Reshaping an antibody against a TetR-family regulator

Our target is a bacterial transcriptional regulator of the TetR family, possibly just one domain of it. The site combines helical surface, a short loop and the tail of the chain, and the binder is an antibody Fv. Every structure and outcome here is a computed prediction, and none comes from an experiment.

The target sequence: MPEDSVEHAVGDGLLLLHEDFRNPVLRARGAAWGTVLARALGRPLHADEAEGVRLGCQLARVWQGALVWWAFTREGAPRVALKTALEDWLRTAGY

The starting heavy and light chains: VH: EVKLVESGGGLVQPGGSRKLSCAASGFLFELYMMAWVRQAPGKGPEWVAFIKPVPTNIYYADTVTGRFTISRENAKNTLYLEMSSLRSEDTAMYYCARARRFSPGGYFIDYWGQGTSVTVSS VL: DVVMTQTPLSLPVSLGDQASISCRSSQSLVDSDGNTDLHWYLQKPGQSPKLLIYKLSTRFSGVPDRFSGSGSGTDFTLKISRVEAEDLGVYFCSQFWDNRMTFGGGTKLEIK

Predicted complex (target, then binder):
Amino acid sequence: MPEDSVEHAVGDGLLLLHEDFRNPVLRARGAAWGTVLARALGRPLHADEAEGVRLGCQLARVWQGALVWWAFTREGAPRVALKTALEDWLRTAGY
Amino acid sequence: EVKLVESGGGLVQPGGSRKLSCAASGFLFELYMMAWVRQAPGKGPEWVAFIKPVPTNIYYADTVTGRFTISRENAKNTLYLEMSSLRSEDTAMYYCARARRFSPGGYFIDYWGQGTSVTVSS
Amino acid sequence: DVVMTQTPLSLPVSLGDQASISCRSSQSLVDSDGNTDLHWYLQKPGQSPKLLIYKLSTRFSGVPDRFSGSGSGTDFTLKISRVEAEDLGVYFCSQFWDNRMTFGGGTKLEIK
């Protein structure tokens, strides 16, 4: 995907998140998606489902925060920022 | 459908070298600990090496330390084992394995590949 | 390294019998969280090993409930309540401790 296309997608996504927070229906959809994501990321991290979801939530938050922070700084490629954050979390969590 | 497919085995002379590959599919490869486990004919399995999602987090069995190198290419979903200074006692079926964590220091293998045979013979 | 010792080496049974396979470790396998790091695999003839039970007694997905694992910190048992022809093969116990993994030597389950 072109780099300027990624920049526009990130900016548009942040604006849509603002609307999602104010609308109860959209907020519920976002929360449901977050649960699906946490479960998917957690499955490789832990054999117990409940612990997997807990860890998956942490990783999803790290990934999302790194993207938001990249959108402010615009330092380097966004995929490098995400990879660095992922690797840092994995190291800290003992993976 | 988790799949692990090993390749690169064969006949090799003592002192020789060989590089094994394992093609992985059906899972988020980069988030799993991966291992090589070998099995000599008529014997139980013997763990060789593992590599955690942080790819510098690597451990070797004493029997192979200094001779074998495990590595991973997450972009290609591929696990490697570079073997050098091969000996007759390295003759075995070599399995690629995926492991899961159940506690901070506890892992088990949940899937094994088909294996690739390495025979070290003069 | 943690030594894993299996008995018997060979276990001939008739179909429908109960079978018990023993595994002993050279040290306790109970970790600080109270989990037991003891796992069982079956290797059918001509196949690679497959996971049966992990963490002492938890059956892996798709494993029939006729398989059960139990034990203490160093003495472990795999039981098959009613042996079927598909259960034939070599059973291995294993452990993971201090970033090292070891396996038992195997128990061959044979149909008489």

Numbering runs sequentially along each chain and follows no antibody scheme. I label antibody residues heavy-chain or light-chain, and unlabelled residues belong to the target. At the start, CDR-H1 lies against helical residues around Pro44, CDR-H2 meets Leu90 and the terminal Tyr95, and CDR-H3 runs along the loop at His46 and Ala47. We compare each variant with the incumbent, the best design so far.

We begin with heavy-chain Leu31Gln and Lys52Arg. The leucine, in CDR-H1, packs against Pro44, Leu59 and Leu90, while the lysine, in CDR-H2, rests on Tyr95. Predicted affinity decreases sharply, and the model cannot place the antibody with confidence. A polar amide plausibly suits that greasy patch poorly, though the bulkier arginine could also be responsible.

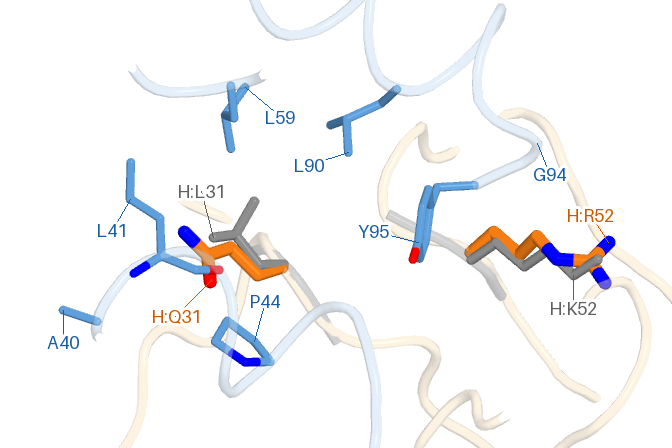
Heavy-chain Leu31Gln and Lys52Arg laid onto the earlier pose near Pro44, Leu59, Leu90 and Tyr95, with old side chains gray, new ones orange and target residues blue. Only one of the repeated predictions is pictured each time, with dashes for its possible hydrogen bonds; the discussion ignores those that don't recur across predictions.

Next come heavy-chain Leu28Phe and Tyr32Gln, both in CDR-H1. The leucine only grazes Ala40, and the tyrosine lies on Pro44. Computed binding stays about level, so the starting design remains the incumbent. The phenylalanine reaches Ala40 and Pro44, and the glutamine still packs on Pro44. Either both swaps are tolerated or their effects cancel.

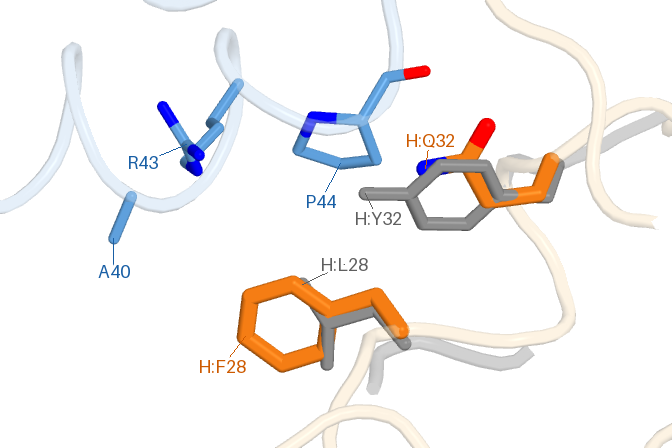
Heavy-chain Leu28Phe and Tyr32Gln beside Ala40, Arg43 and Pro44.

In CDR-H3 we have heavy-chain Arg101Trp. The arginine makes a backbone-to-backbone hydrogen bond with Ala47, bonds to the Ala93 backbone, and both bonds to and packs on Tyr95. This variant is much less likely to bind, by the model, and has no reliable pose. A broad, rigid indole probably cannot follow the path that a flexible, positive side chain takes between loop and tail.

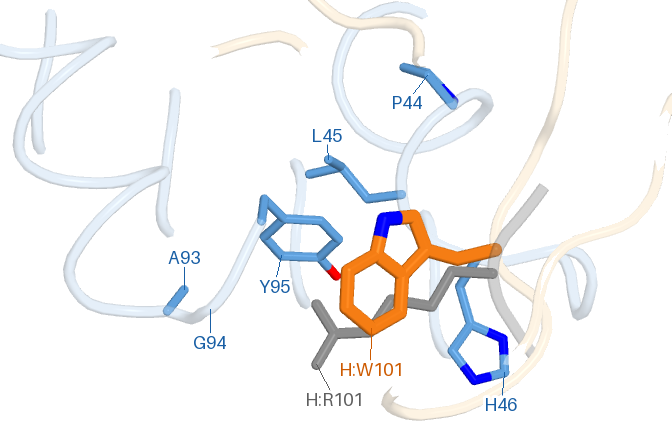
Heavy-chain Arg101Trp near His46, Ala93, Gly94 and Tyr95.

Now take heavy-chain Val54Thr with Ser103Pro. The valine, in CDR-H2, packs on Leu90, Arg91 and Tyr95 and shares a backbone hydrogen bond with Tyr95. The serine, in CDR-H3, brushes His46. The predicted effect is negative, and the docking becomes uncertain. Threonine is close to valine in shape, whereas proline restricts the backbone, so I suspect a distorted CDR-H3, but the pair does not settle it.

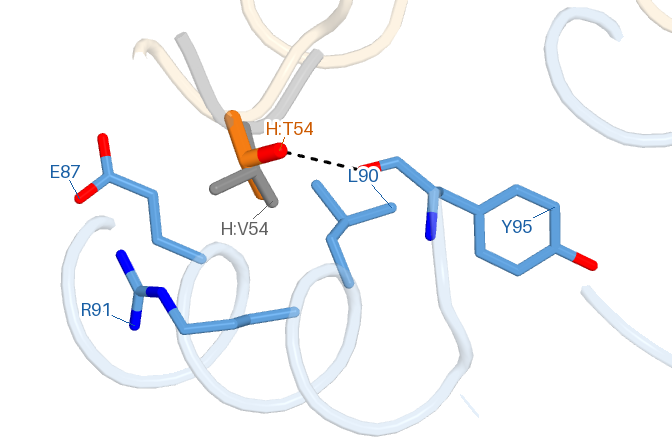
Heavy-chain Val54Thr beside Leu90, Arg91 and Tyr95.

Heavy-chain Leu28Gln and Asn57Phe change two residues at the rim, which lightly touch Ala40 and Tyr95 respectively. Computed binding goes down a long way, with no trustworthy arrangement of the complex. Such faint contacts do not explain the loss. Position 28 may need to be hydrophobic, or a ring at position 57 may crowd the target's tail.

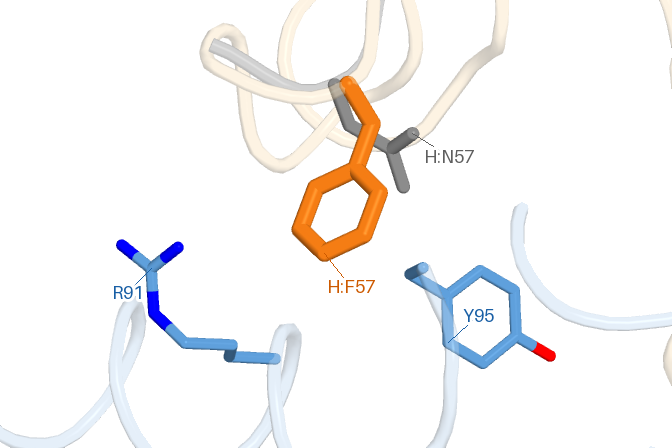
Heavy-chain Asn57Phe laid onto the earlier pose, near Arg91 and Tyr95.

The next variant combines heavy-chain Lys52Leu with light-chain Tyr54Ile. The lysine packs on Tyr95, and the tyrosine is a framework residue just within reach of Ala47. It is predicted to bind far worse, and the model finds no convincing pose. Both variants that replace this lysine have now fared badly, which suggests that its slender shape and charge suit the target's tail, although each carries a second swap.

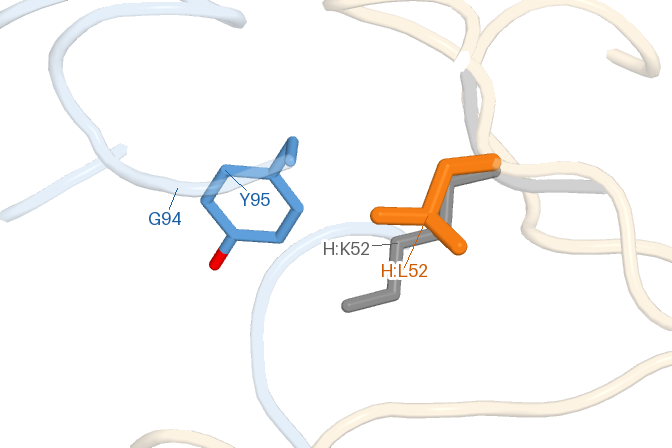
Heavy-chain Lys52Leu laid onto the earlier pose, near Gly94 and Tyr95.

Heavy-chain Ser103Leu comes on its own, at the CDR-H3 serine that skims His46. Predicted affinity decreases steeply, and the placement is no longer dependable. Since the proline variant also lost ground, the loop may need a small, polar residue here for its own shape. Evidently a position can matter while hardly touching the target.

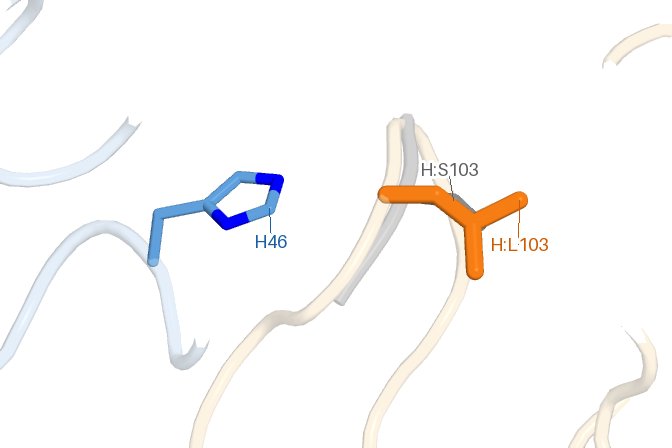
Heavy-chain Ser103Leu next to His46.

Consider heavy-chain Arg101Lys together with light-chain Tyr54Leu. The arginine links Ala47 with Ala93 and Tyr95, and the tyrosine makes its glancing contact with Ala47. The predicted effect is positive, and this becomes the incumbent. The lysine keeps the backbone bond with Ala47 and packs on His46 and Tyr95, without arginine's bonds to the tail. The leucine has no steady target contact, and heavy-chain Phe102 loses its backbone bond to His46. These contacts do not explain the gain, and we cannot assign it to either swap from this comparison.

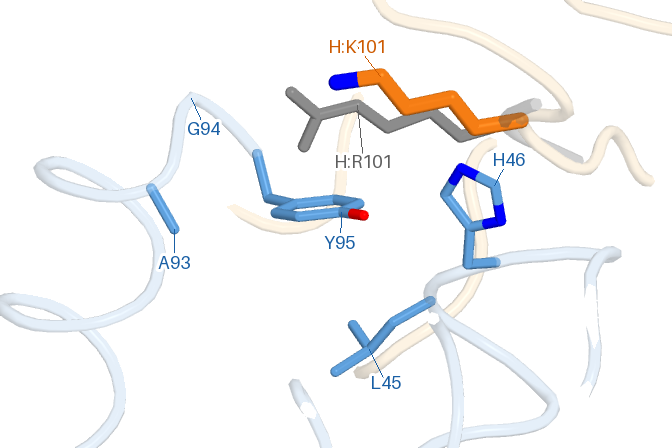
Heavy-chain Arg101Lys among His46, Ala93, Gly94 and Tyr95.

One residue along is heavy-chain Arg100Asp. This arginine hydrogen-bonds to the backbone of Arg43 and packs on Ala47, while sitting close to the like charge of Arg43. Computed binding goes down drastically, and the model loses confidence in the pose. An acid might seem a natural partner for Arg43, but aspartate is short and cannot donate a hydrogen bond to a backbone carbonyl. That bond and the packing probably outweigh any repulsion.

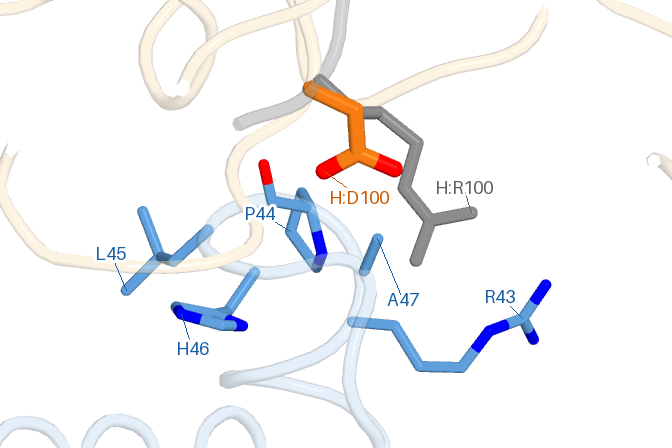
Heavy-chain Arg100Asp near Arg43, His46 and Ala47.

Back in CDR-H1, heavy-chain Tyr32Ser replaces the ring lying on Pro44. Predicted affinity increases, and we carry the serine forward. It makes only a slight contact with Pro44, but heavy-chain Leu28 now packs on Leu41 and heavy-chain Met33 on Leu45, and heavy-chain Arg100 is no longer close to the charge of Arg43. A small residue seems to let its neighbors settle onto the target. The earlier glutamine, in its paired variant, may not have freed enough room.

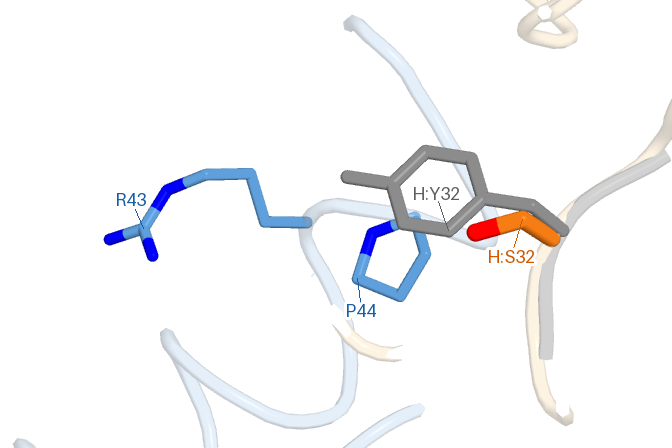
Heavy-chain Tyr32Ser beside Arg43 and Pro44.

Heavy-chain Lys101Arg then restores the original residue where lysine packs on His46 and Tyr95 and bonds with Ala47. The predicted effect is neutral, and lysine stays. Arginine keeps those contacts and adds bonds to the backbones of Ala93 and Gly94. Heavy-chain Lys52 also bonds to Gly94, while heavy-chain Met33 leaves Leu45. Either long, positive residue seems to serve, which hints that the earlier paired gain owes something to light-chain Leu54.

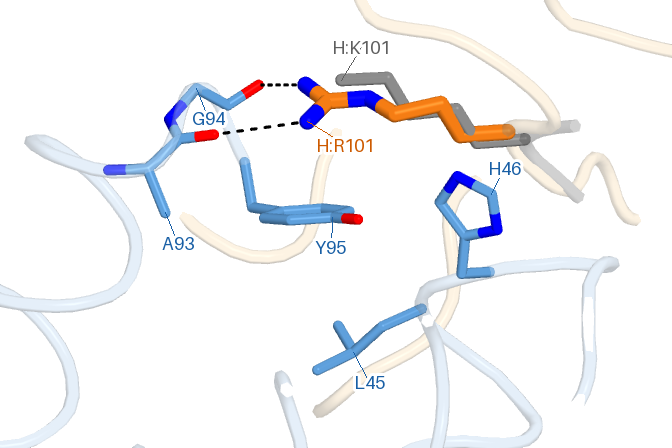
Heavy-chain Lys101Arg near His46, Ala93, Gly94 and Tyr95.

We turn to heavy-chain Asn57Asp and Arg100Gly. The asparagine sits at the fringe of Gly94 and Tyr95, and the arginine holds the Arg43 backbone and packs on Ala47. The variant is predicted to bind much worse, with no well-defined complex. Glycine, like aspartate before it, cannot supply arginine's reach or side-chain hydrogen bonds. That is the likelier cause, though the new acid near the target's tail may contribute.

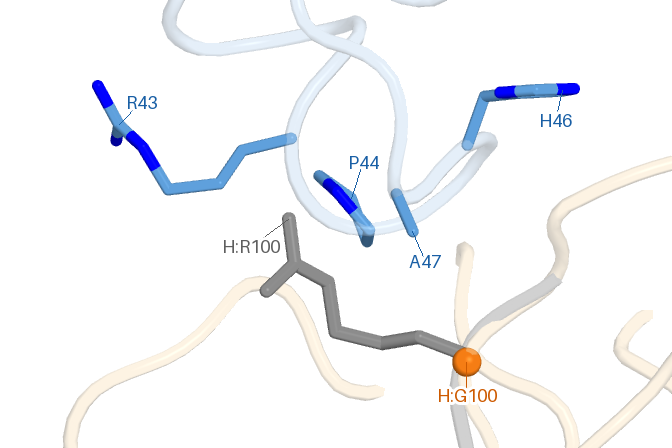
Heavy-chain Arg100Gly near Arg43, His46 and Ala47.

With heavy-chain Val54Asn we revisit the residue that packs on Leu90, Arg91 and Tyr95 and bonds to the Tyr95 backbone. Predicted affinity is essentially unchanged, and the incumbent stands. Asparagine keeps the backbone bond but gives up the packing, and heavy-chain Leu31 loses touch with Leu90. The main chain appears to do the important work here, which adds to my suspicion of proline in the earlier threonine variant.

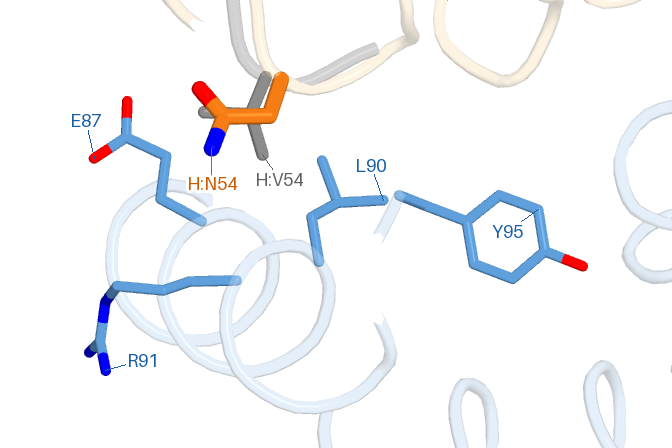
Heavy-chain Val54Asn beside Leu90, Arg91 and Tyr95.

Heavy-chain Phe108Trp enlarges the CDR-H3 ring that packs on Ala47. By the model, this variant is less likely to bind. Tryptophan still meets Ala47, and heavy-chain Lys52 gains a bond to the Gly94 backbone, but heavy-chain Leu28 and Met33 come away from Leu41 and Leu45. The extra bulk may tilt the antibody enough to lift CDR-H1 off those leucines.

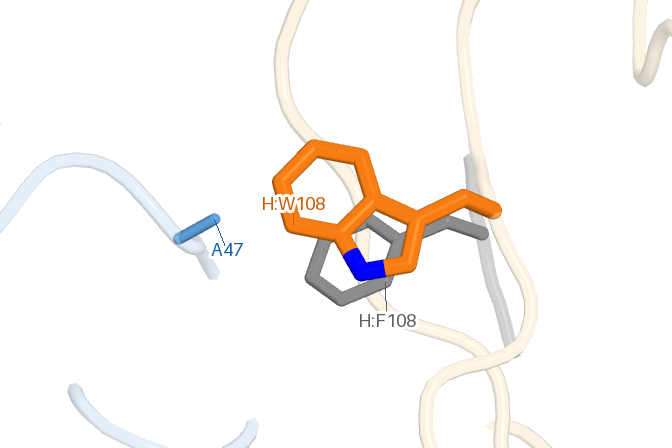
Heavy-chain Phe108Trp against Ala47.

Now heavy-chain Glu30Phe joins heavy-chain Val54Asn. The glutamate, in CDR-H1, has no steady contact with the target, and the valine again lies against Leu90, Arg91 and Tyr95. Computed binding goes up, and both swaps enter the incumbent. The phenylalanine packs on Trp63 and Leu86, the asparagine retains the backbone bond with Tyr95, and heavy-chain Leu31 trades Leu90 for Leu45. Because the asparagine alone was neutral on the same background, the phenylalanine probably earns the credit, by covering hydrophobic surface that a charged residue left unused.

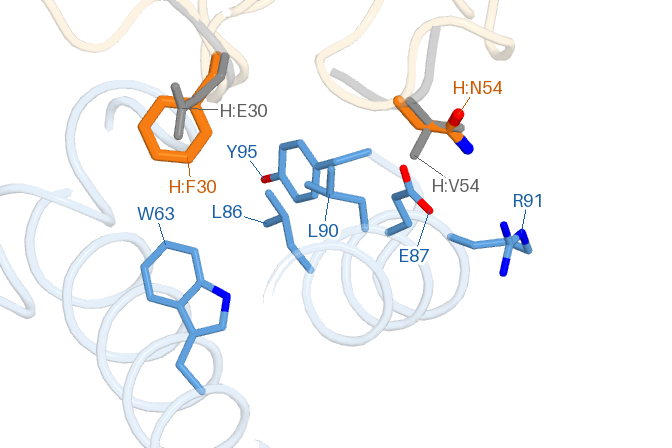
Heavy-chain Glu30Phe and Val54Asn with Trp63, Leu86, Leu90 and Tyr95.

On this background we try heavy-chain Lys101Arg, with the lysine still packing on His46 and Tyr95 and bonding with Ala47. Computed binding holds about steady, so the lysine is kept. Arginine makes the same contacts, again suggesting that the two are interchangeable here.

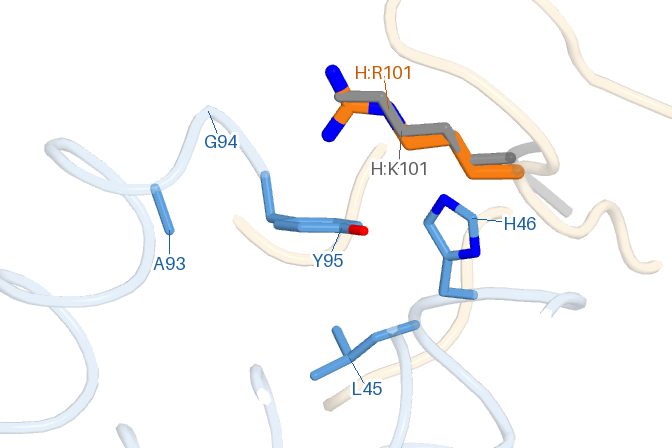
Heavy-chain Lys101Arg beside Leu45, His46 and Tyr95.

The best design overall therefore carries heavy-chain Glu30Phe, Tyr32Ser, Val54Asn and Arg101Lys, plus light-chain Tyr54Leu. It is predicted to bind far better than the starting design, and its modelled interface is confident.

Its sequences are: VH: EVKLVESGGGLVQPGGSRKLSCAASGFLFFLSMMAWVRQAPGKGPEWVAFIKPNPTNIYYADTVTGRFTISRENAKNTLYLEMSSLRSEDTAMYYCARARKFSPGGYFIDYWGQGTSVTVSS VL: DVVMTQTPLSLPVSLGDQASISCRSSQSLVDSDGNTDLHWYLQKPGQSPKLLILKLSTRFSGVPDRFSGSGSGTDFTLKISRVEAEDLGVYFCSQFWDNRMTFGGGTKLEIK

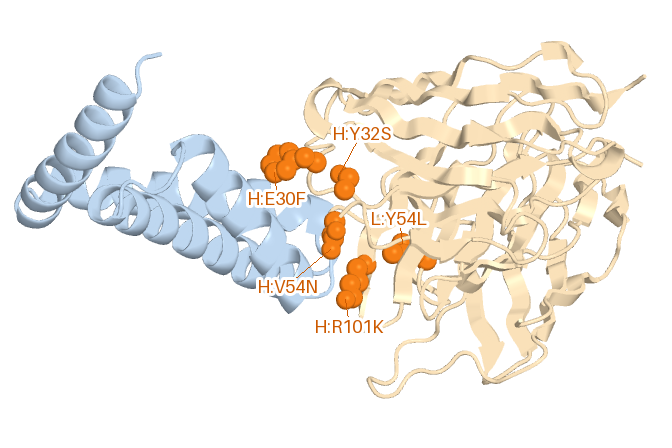
The whole final complex, with the target pale blue, the binder pale orange and the side chains that differ from the start as orange spheres.

So what does this target want? On its helices, the predictions favor hydrophobic side chains from CDR-H1: heavy-chain Leu28 on Leu41, an aromatic ring at position 30 on Trp63 and Leu86, Leu31 of the same chain among Leu41, Pro44, Leu45 and Leu59, and heavy-chain Met33 on Leu45 and Tyr95. A small residue at heavy-chain 32 appears to give them room.

Along the loop and tail, they favor backbone hydrogen bonds and long, positive side chains. Heavy-chain Arg100 holds the backbones of Arg43 and His46, and lysine or arginine at heavy-chain 101 spans His46, Ala47 and Tyr95. Heavy-chain Lys52 and Pro53 pack on Tyr95, while valine or asparagine at heavy-chain 54 bonds to its backbone. Heavy-chain Phe108 covers Ala47, and nearby light-chain 54 does well as leucine.

In the heavy chain, the predictions argue against shortening or reversing the charge of Arg100, placing tryptophan at 101 or 108, and putting leucine at 103. With less certainty, since these swaps came in pairs, they also discourage proline at 103, glutamine at 28 or 31, and replacing Lys52 or Asn57.